Client: The target is a Replication factor A C-terminal domain-containing protein from Triticinae.

Target sequence: MLYNRKTLREITEIAYESEKQFYTAEATIKSIDTSDEWYYIGCGKCNKKLQKEGNHFYCPKCEKEPEKTCPRYKLKLEICDHTATTTCTMFETEAKKLIKQSARFLIDRDDCDIHEQAEKFQKICGQRLIFQFRLNDYNFKYGYQDYTVHRIFFMDSEEDSSVQHVNVEQN

Starting minibinder: NNEGYSDGYEYDFEQADDEALKTLDKVLAEIRSNPGKVTLEEALAMMSEAFKKVDKDFKKFVIRLIKEEIKANQ

In silico complex, binder last:
């Protein structure tokens, strides 16, 4: 069992912790919110979100115009367990594990089929995962109920269950 | 704040939210220091640049907080 295991309701009620900001919950993905952009444009060198200045980009970390850009995931998920429904935000590294393709791959193929892109997002709905959230001051101080996903752990699928059944095997 | 966080995080969106929260702190302090004198329109104007950088649900959340603070300081 992972440390700081909570229900989603318990996570929403965390008012203050003295040191640890990570909590885990088992939850089911209900939907992916695509009403805002599900990706952002990052610096190809440092992955920092680029600032658009007129007709060009500026990387605030590299302090210059980037030589190249890289789209990266910002997925907003609605998730639930038996106690609550909340939202969370998942970025490129963990989102690639879930979607099984990079944001760049999906963007570069959108001329292939917008329906195929929507089908990939819809396929992850209904999956039950263990989410490890990193809570920030806006969660603790202001009670904002959107949680940053630090890591995901796949619980079970028939394709993968034979390798990690009942925690007796290591990959 | 220059503290780095672990690999694989898209720290930029947390930073944009943190910047919006810093602006929110200033707005709430203004409301508390001037009870009955800060309108919702004025408070939202102070947030306008920050609201360009955050998503709609975070914006709705912040607007709710501002409304509650104005009401509490009427």
């Amino acid at each position: 069992m992972l440390y700081n295991r909570k229900t989603l309701r318990e996570i929403t009620e965390i008012a203050y912790e003295s040191e640890k900001q990570f909590y885990t919950a088992e939850a089911t993905i209900k939907s992916i919110d695509t009403s805002d952009e599900w990706y952002y444009i990052g610096c190809g060198k440092c992955n920092k979100k680029l600032q658009k200045e007129g007709n060009h980009f500026y990387c605030p970390k590299c302090e210059k115009e980037p030589e190249k850009t890289c789209p990266r995931y910002k997925l907003k998920l609605e998730i639930c367990d038996h106690t609550a429904t909340t939202t969370c935000t998942m970025f490129e590294t963990e989102a690639k594990k879930l979607i099984k393709q990079s944001a760049r791959f999906l963007i570069d193929r959108d001329d292939c089929d917008i329906h195929e892109q929507a089908e990939k997002f819809q396929k992850i709905c209904g999956q039950r995962l263990i989410f490890q959230f990193r809570l920030n001051d806006y969660n603790f101080k202001y009670g904002y109920q959107d949680y940053t996903v630090h890591r995901i752990f796949f619980m079970d699928s028939e394709e993968d269950s034979s390798v990690q059944h009942v925690n007796v095997e290591q990959n | 704040n220059n503290e780095g966080y672990s690999d694989g995080y898209e720290y930029d969106f947390e930073q944009a939210d943190d910047e919006a929260l810093k602006t929110l702190d200033k707005v709430l302090a203004e409301i508390r220091s001037n009870p009955g004198k800060v309108t919702l329109e004025e408070a939202l104007a102070m947030m306008s640049e920050a609201f360009k950088k955050v998503d709609k649900d975070f914006k709705k959340f912040v607007i709710r907080l501002i409304k509650e603070e104005i009401k509490a300081n009427q």

Consultant: All structures and outcomes here come from computation, not experiment.

Client: Would you classify the binder's Asp25Leu/Asp57Pro variant as affinity-enhancing, affinity-reducing, or neutral?

Consultant: Affinity-reducing, by prediction, so the starting design remains our baseline. Neither version docks reliably, leaving no contacts to compare. Proline may disrupt helix 3, but its effect can't be separated from that of Asp25Leu in helix 1.

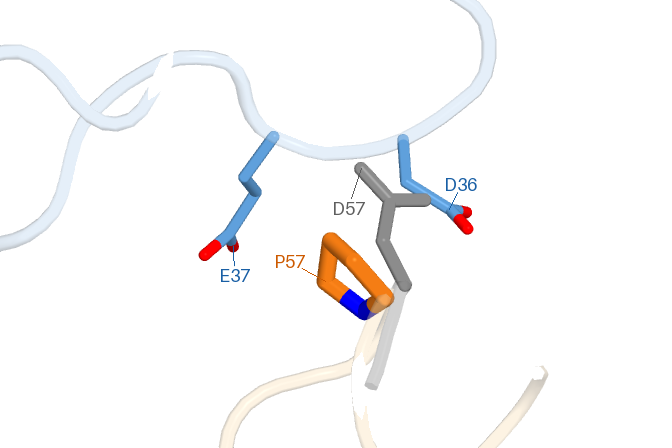
Asp57Pro beside target Asp36 and Glu37, with the old side chain gray, the new one orange and target residues blue. These views use one predicted model apiece and draw its polar contacts as dashes; the text follows the consensus of the predictions, so the two can differ.

Client: In the model, does Leu21Tyr tighten or loosen the complex?

Consultant: It loosens the modelled complex. This puts a larger, aromatic side chain on helix 1, but with both placements uncertain, the cause is unclear.

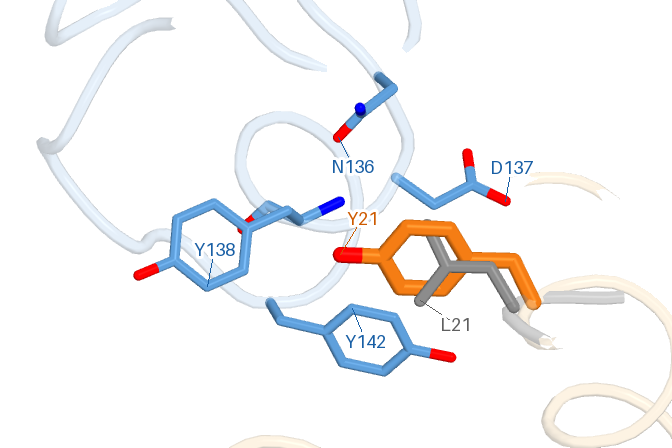
Leu21Tyr with target Asn136, Asp137, Tyr138 and Tyr142.

Client: Does it bind better with Glu10Gly/Ala45Lys?

Consultant: No, predicted binding is about the same. Removing an acid from helix 1 and adding a base to helix 2 still gives no dependable binding mode. The baseline stays.

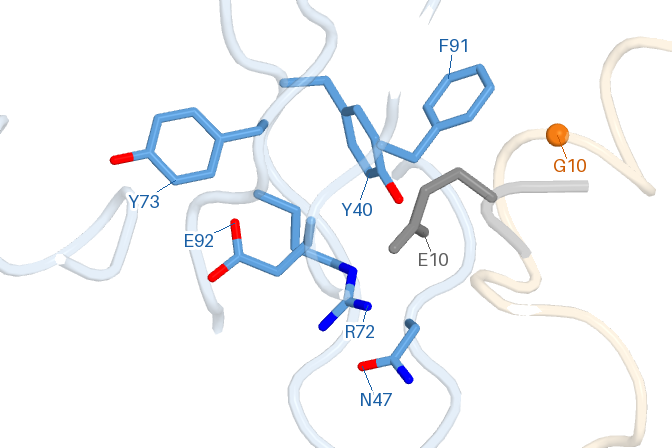
Glu10Gly with target Tyr40, Arg72 and Phe91.

Client: If we introduce Phe13Tyr, should we expect improvement?

Consultant: Yes, a large improvement is expected, and this becomes the baseline. The binder now has a credible placement, with Tyr13 of helix 1 against target Phe91. Tyrosine adds a hydroxyl, but no hydrogen bond appears for it here, so the contacts don't explain the size of the gain.

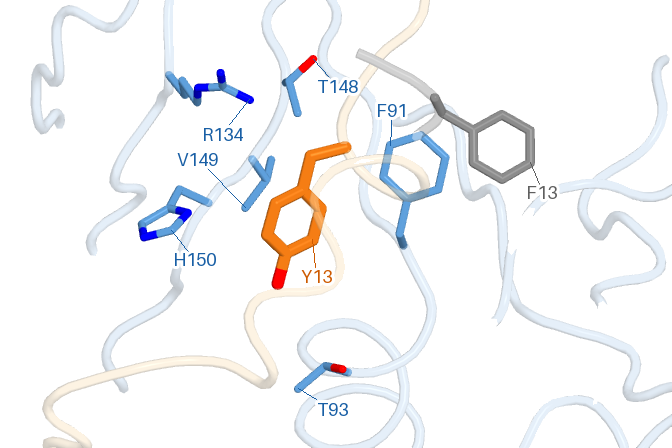
Phe13Tyr with target Phe91, Arg134 and Thr148.

Client: So if I add Gly4Asp, does binding go down?

Consultant: Yes, predicted binding drops. Neither residue holds a lasting target contact from this loop, yet the binder moves. The loop may need glycine's backbone freedom.

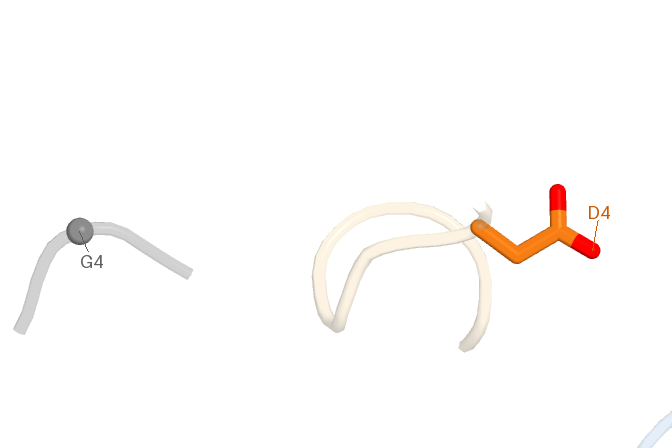
Gly4Asp, with no target residue close enough to show.

Client: How would you classify Phe61His?

Consultant: As affinity-reducing in the model. Phe61 in helix 3 rests against target Tyr142 and Tyr144. Histidine keeps the Tyr144 contact but trades packing on Tyr142 for a hydrogen bond to its backbone, and the binder shifts. These tyrosines seem to prefer a larger, nonpolar ring.

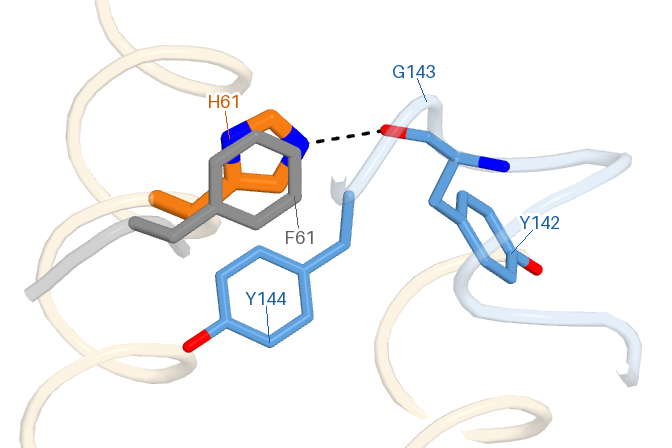
Phe61His with target Tyr142, Gly143 and Tyr144.

Client: Does Asp18Leu tighten or loosen the complex?

Consultant: It greatly tightens the modelled complex and joins the baseline. Asp18 in helix 1 has no stable partner, whereas leucine nestles against target Asn136 and Tyr138, plausibly covering a surface where a charge is costly to bury.

The binder also repositions. Its Gly4 backbone gains hydrogen bonds to target Arg134 and His150, and its Tyr5 meets Arg134, while its Gln15 lets go of target Thr89, Tyr138 and Asp146.

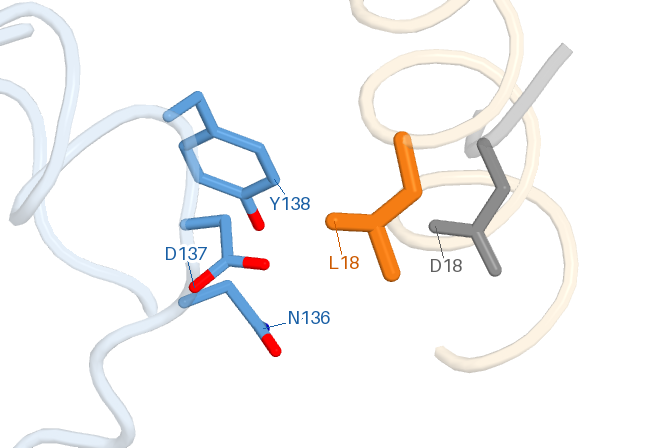
Asp18Leu with target Asn136, Asp137 and Tyr138.

Client: Is binding better with Tyr13Arg?

Consultant: No, it is predicted to be far worse. In this baseline, Tyr13 lies against target Lys74, Thr89 and Phe91 and hydrogen-bonds to Lys76. With arginine, the binder has no reliable placement. A positive charge near those lysines may be unfavorable in this particular background.

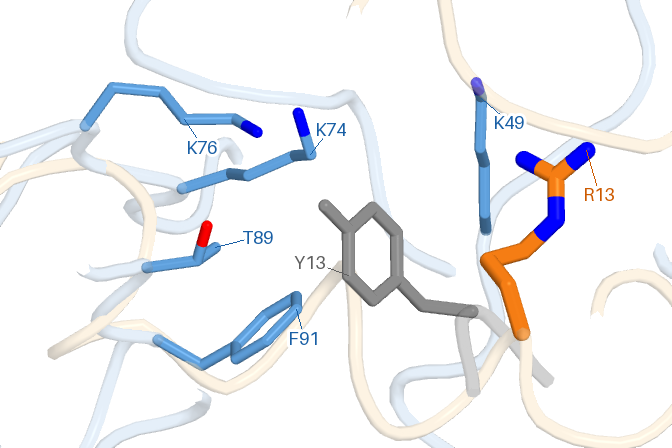
Tyr13Arg with target Lys74, Lys76, Thr89 and Phe91.

Client: Should we expect improvement from Tyr13Trp/Leu24Val?

Consultant: No, expect a steep decline. Tryptophan keeps target Lys74 and Phe91 and reaches Tyr40 and Lys49, but gives up Thr89 and the Lys76 hydrogen bond. Further along helix 1, valine touches target Tyr142 as leucine does. Binder Gly4, Ser6 and Asp7 also lose hydrogen bonds. The bulkier ring may disturb that loop, though either mutation could be responsible.

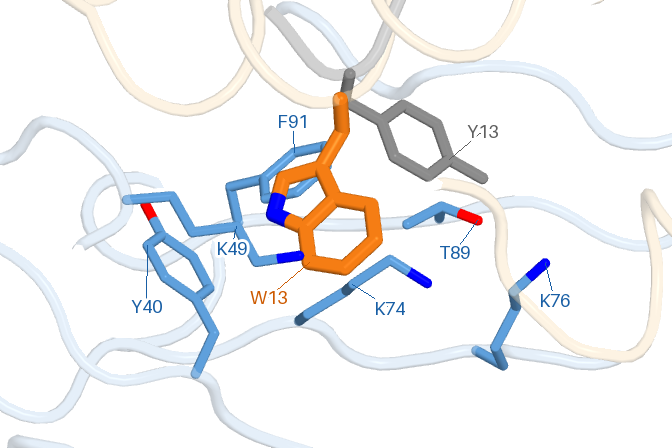
Tyr13Trp with target Tyr40, Lys49, Lys74 and Phe91.

Client: If I introduce Glu10Asp, does binding go down?

Consultant: Yes, predicted binding drops sharply. Glu10 forms a salt bridge with target Arg134 and leans on Phe91 and Thr148. The shorter aspartate keeps Phe91 but pairs with target Arg72 instead. The binder shifts, its Tyr13 bonding to target Lys49 while its Gly4 and Tyr5 lose their hold around Arg134. Reach appears to matter, since the charge is unchanged.

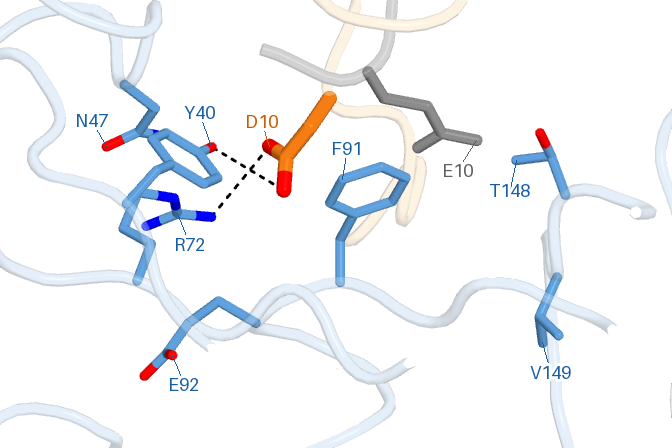
Glu10Asp with target Arg72, Phe91 and Thr148.

Client: Is Tyr5Gln affinity-enhancing, affinity-reducing, or neutral?

Consultant: Strongly affinity-reducing, by prediction. Tyr5 lies against target Arg134, whereas glutamine finds no lasting partner. The backbone hydrogen bonds from binder Gly4 and Ser6 to target Arg134, His150 and Thr93 also disappear. Aromatic rings pair well with arginine's flat, charged group, so this one probably anchors the loop.

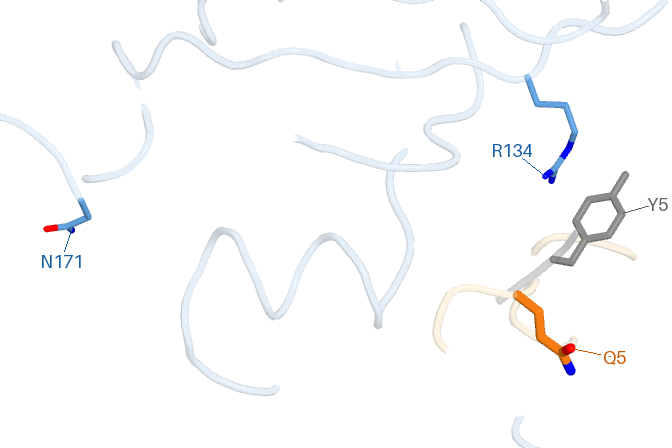
Tyr5Gln with target Arg134 and Asn171.

Client: Does Phe61Ile tighten or loosen the modelled complex?

Consultant: It loosens it severely in the model. Phe61 spans target Tyr142, Gly143 and Tyr144, and with isoleucine the docking becomes uncertain. Together with the histidine result, this suggests the site needs a side chain that is both flat and nonpolar.

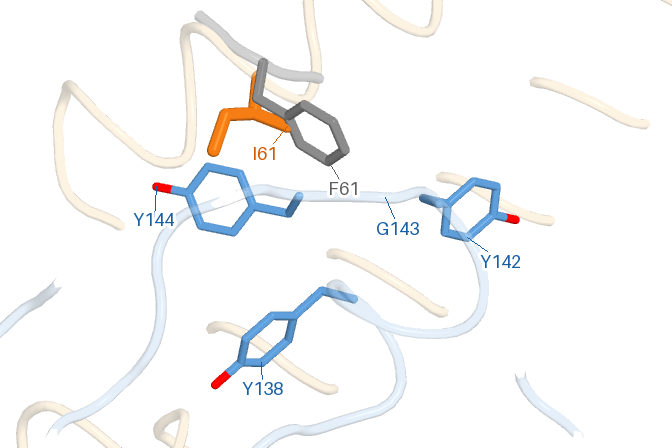
Phe61Ile with target Tyr138, Tyr142, Gly143 and Tyr144.

Client: Does it bind better with Glu10Gln/Tyr13Met?

Consultant: No, predicted binding is about the same, so the baseline stays. Glutamine retains target Phe91 and Thr148 without the salt bridge. Methionine retains target Lys74 and Phe91 but not Thr89 or Lys76. Binder Tyr5 gains a hydrogen bond to target Arg134, while binder Gly8 and Glu14 lose theirs to target Lys48 and Thr148. Packing may count for more than polar bonds here, although the mutations could offset each other.

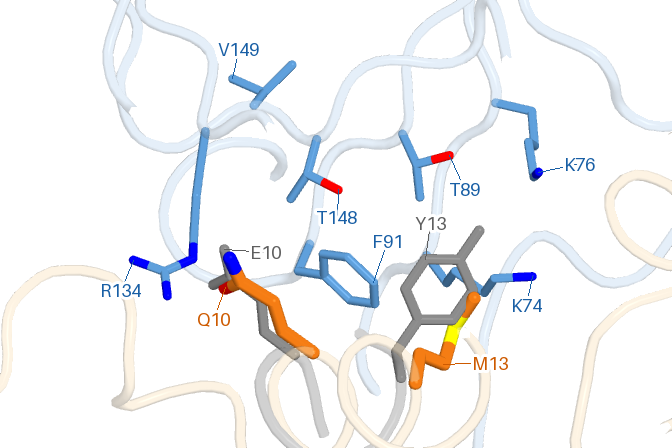
Glu10Gln/Tyr13Met with target Lys74, Phe91, Arg134 and Thr148.

Client: If we introduce Tyr13Arg/Asp17Arg, should the binder improve?

Consultant: Yes, improvement is expected, and both enter the baseline. Arg13 keeps target Thr89 and Phe91, leaves the lysines and hydrogen-bonds to Thr148. A helical turn away, Arg17 touches target Tyr138 as aspartate does. Binder Glu14 gains packing and a hydrogen bond with Tyr138, and binder Asp7 settles against target Tyr40, though the loop loses some hydrogen bonds.

Since Tyr13Arg alone fares so badly, Asp17Arg makes the difference in this pairing, perhaps by changing how helix 1 sits. Its effect alone is unknown.

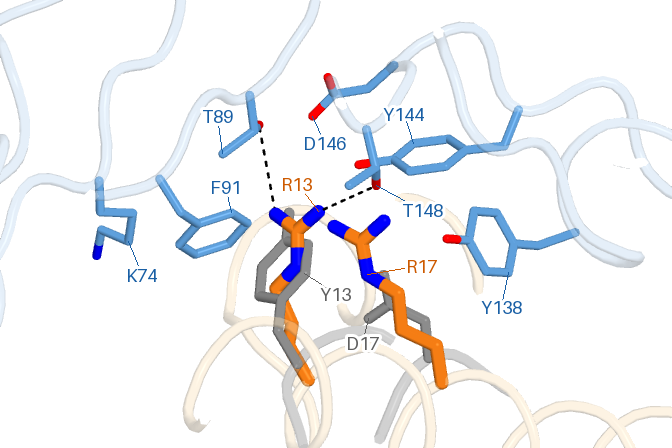
Tyr13Arg/Asp17Arg with target Thr89, Phe91, Tyr138 and Thr148.

Client: So if I introduce Arg13Met, does binding go down?

Consultant: No, predicted binding holds steady, and the baseline keeps arginine. Methionine contacts target Phe91 but loses Thr89 and Thr148, and binder Asp7 stops packing against target Tyr40. Arginine's charge and hydrogen bond therefore look dispensable.

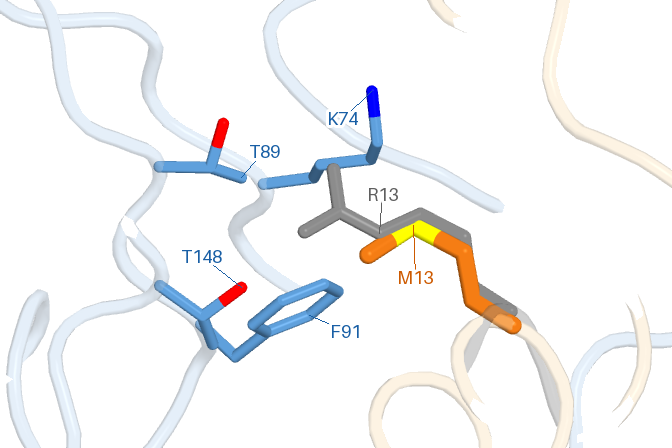
Arg13Met with target Lys74, Thr89, Phe91 and Thr148.

Client: How would you classify Leu21Val?

Consultant: Neutral for predicted affinity, so leucine stays. Leu21 reaches target Asp137, Tyr138 and Tyr142, while the shorter valine meets only Tyr138. A smaller hydrophobic contact apparently suffices.

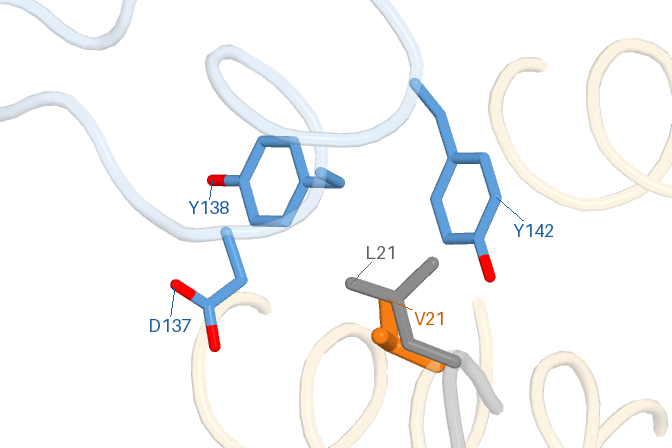
Leu21Val with target Asp137, Tyr138 and Tyr142.

Client: Which design ranks best overall?

Consultant: The one carrying Phe13Arg/Asp17Arg/Asp18Leu relative to the start. It is predicted to bind far better, with a confidently modelled interface.

Its sequence: NNEGYSDGYEYDREQARLEALKTLDKVLAEIRSNPGKVTLEEALAMMSEAFKKVDKDFKKFVIRLIKEEIKANQ

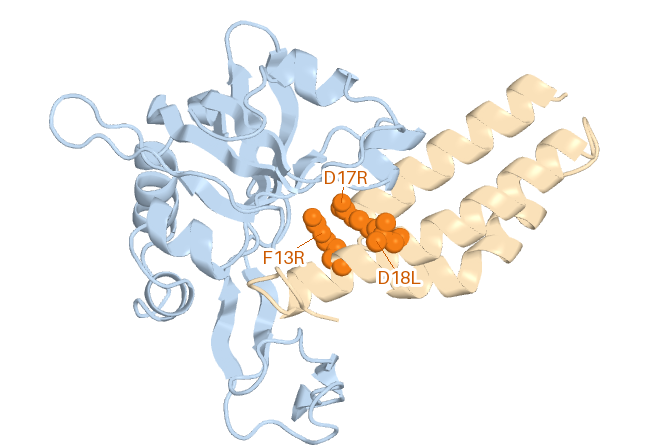
The whole complex, with the target pale blue, the binder pale orange and the Phe13Arg/Asp17Arg/Asp18Leu side chains as orange spheres.

Client: What does this target want from a binder?

Consultant: The predictions favor nonpolar cover for target Tyr138, Tyr142 and Tyr144. Binder Leu18 and Phe61 have the clearest support, with Leu21, Leu24, Leu28, Phe58 and Leu65 completing that surface. Valine also serves at 21.

At target Arg134, they favor a binder loop with glycine at 4 and tyrosine at 5. Around target Phe91, they favor a side chain of glutamate's length at binder position 10. Position 13 depends on its neighbors: tyrosine works, methionine is tolerated alongside Gln10 or Arg17, and arginine does well with Arg17. Binder Asp7, Asp12, Asp25, Lys56 and Asp57 form modelled salt bridges, though no variant isolates their value.

The predictions argue against aspartate at binder positions 4, 10 or 18, glutamine at 5, histidine or isoleucine at 61, and Arg13 alongside Asp17. Tyrosine at 21 and the Asp25Leu/Asp57Pro and Tyr13Trp/Leu24Val pairs are also disfavored in the backgrounds where they appear.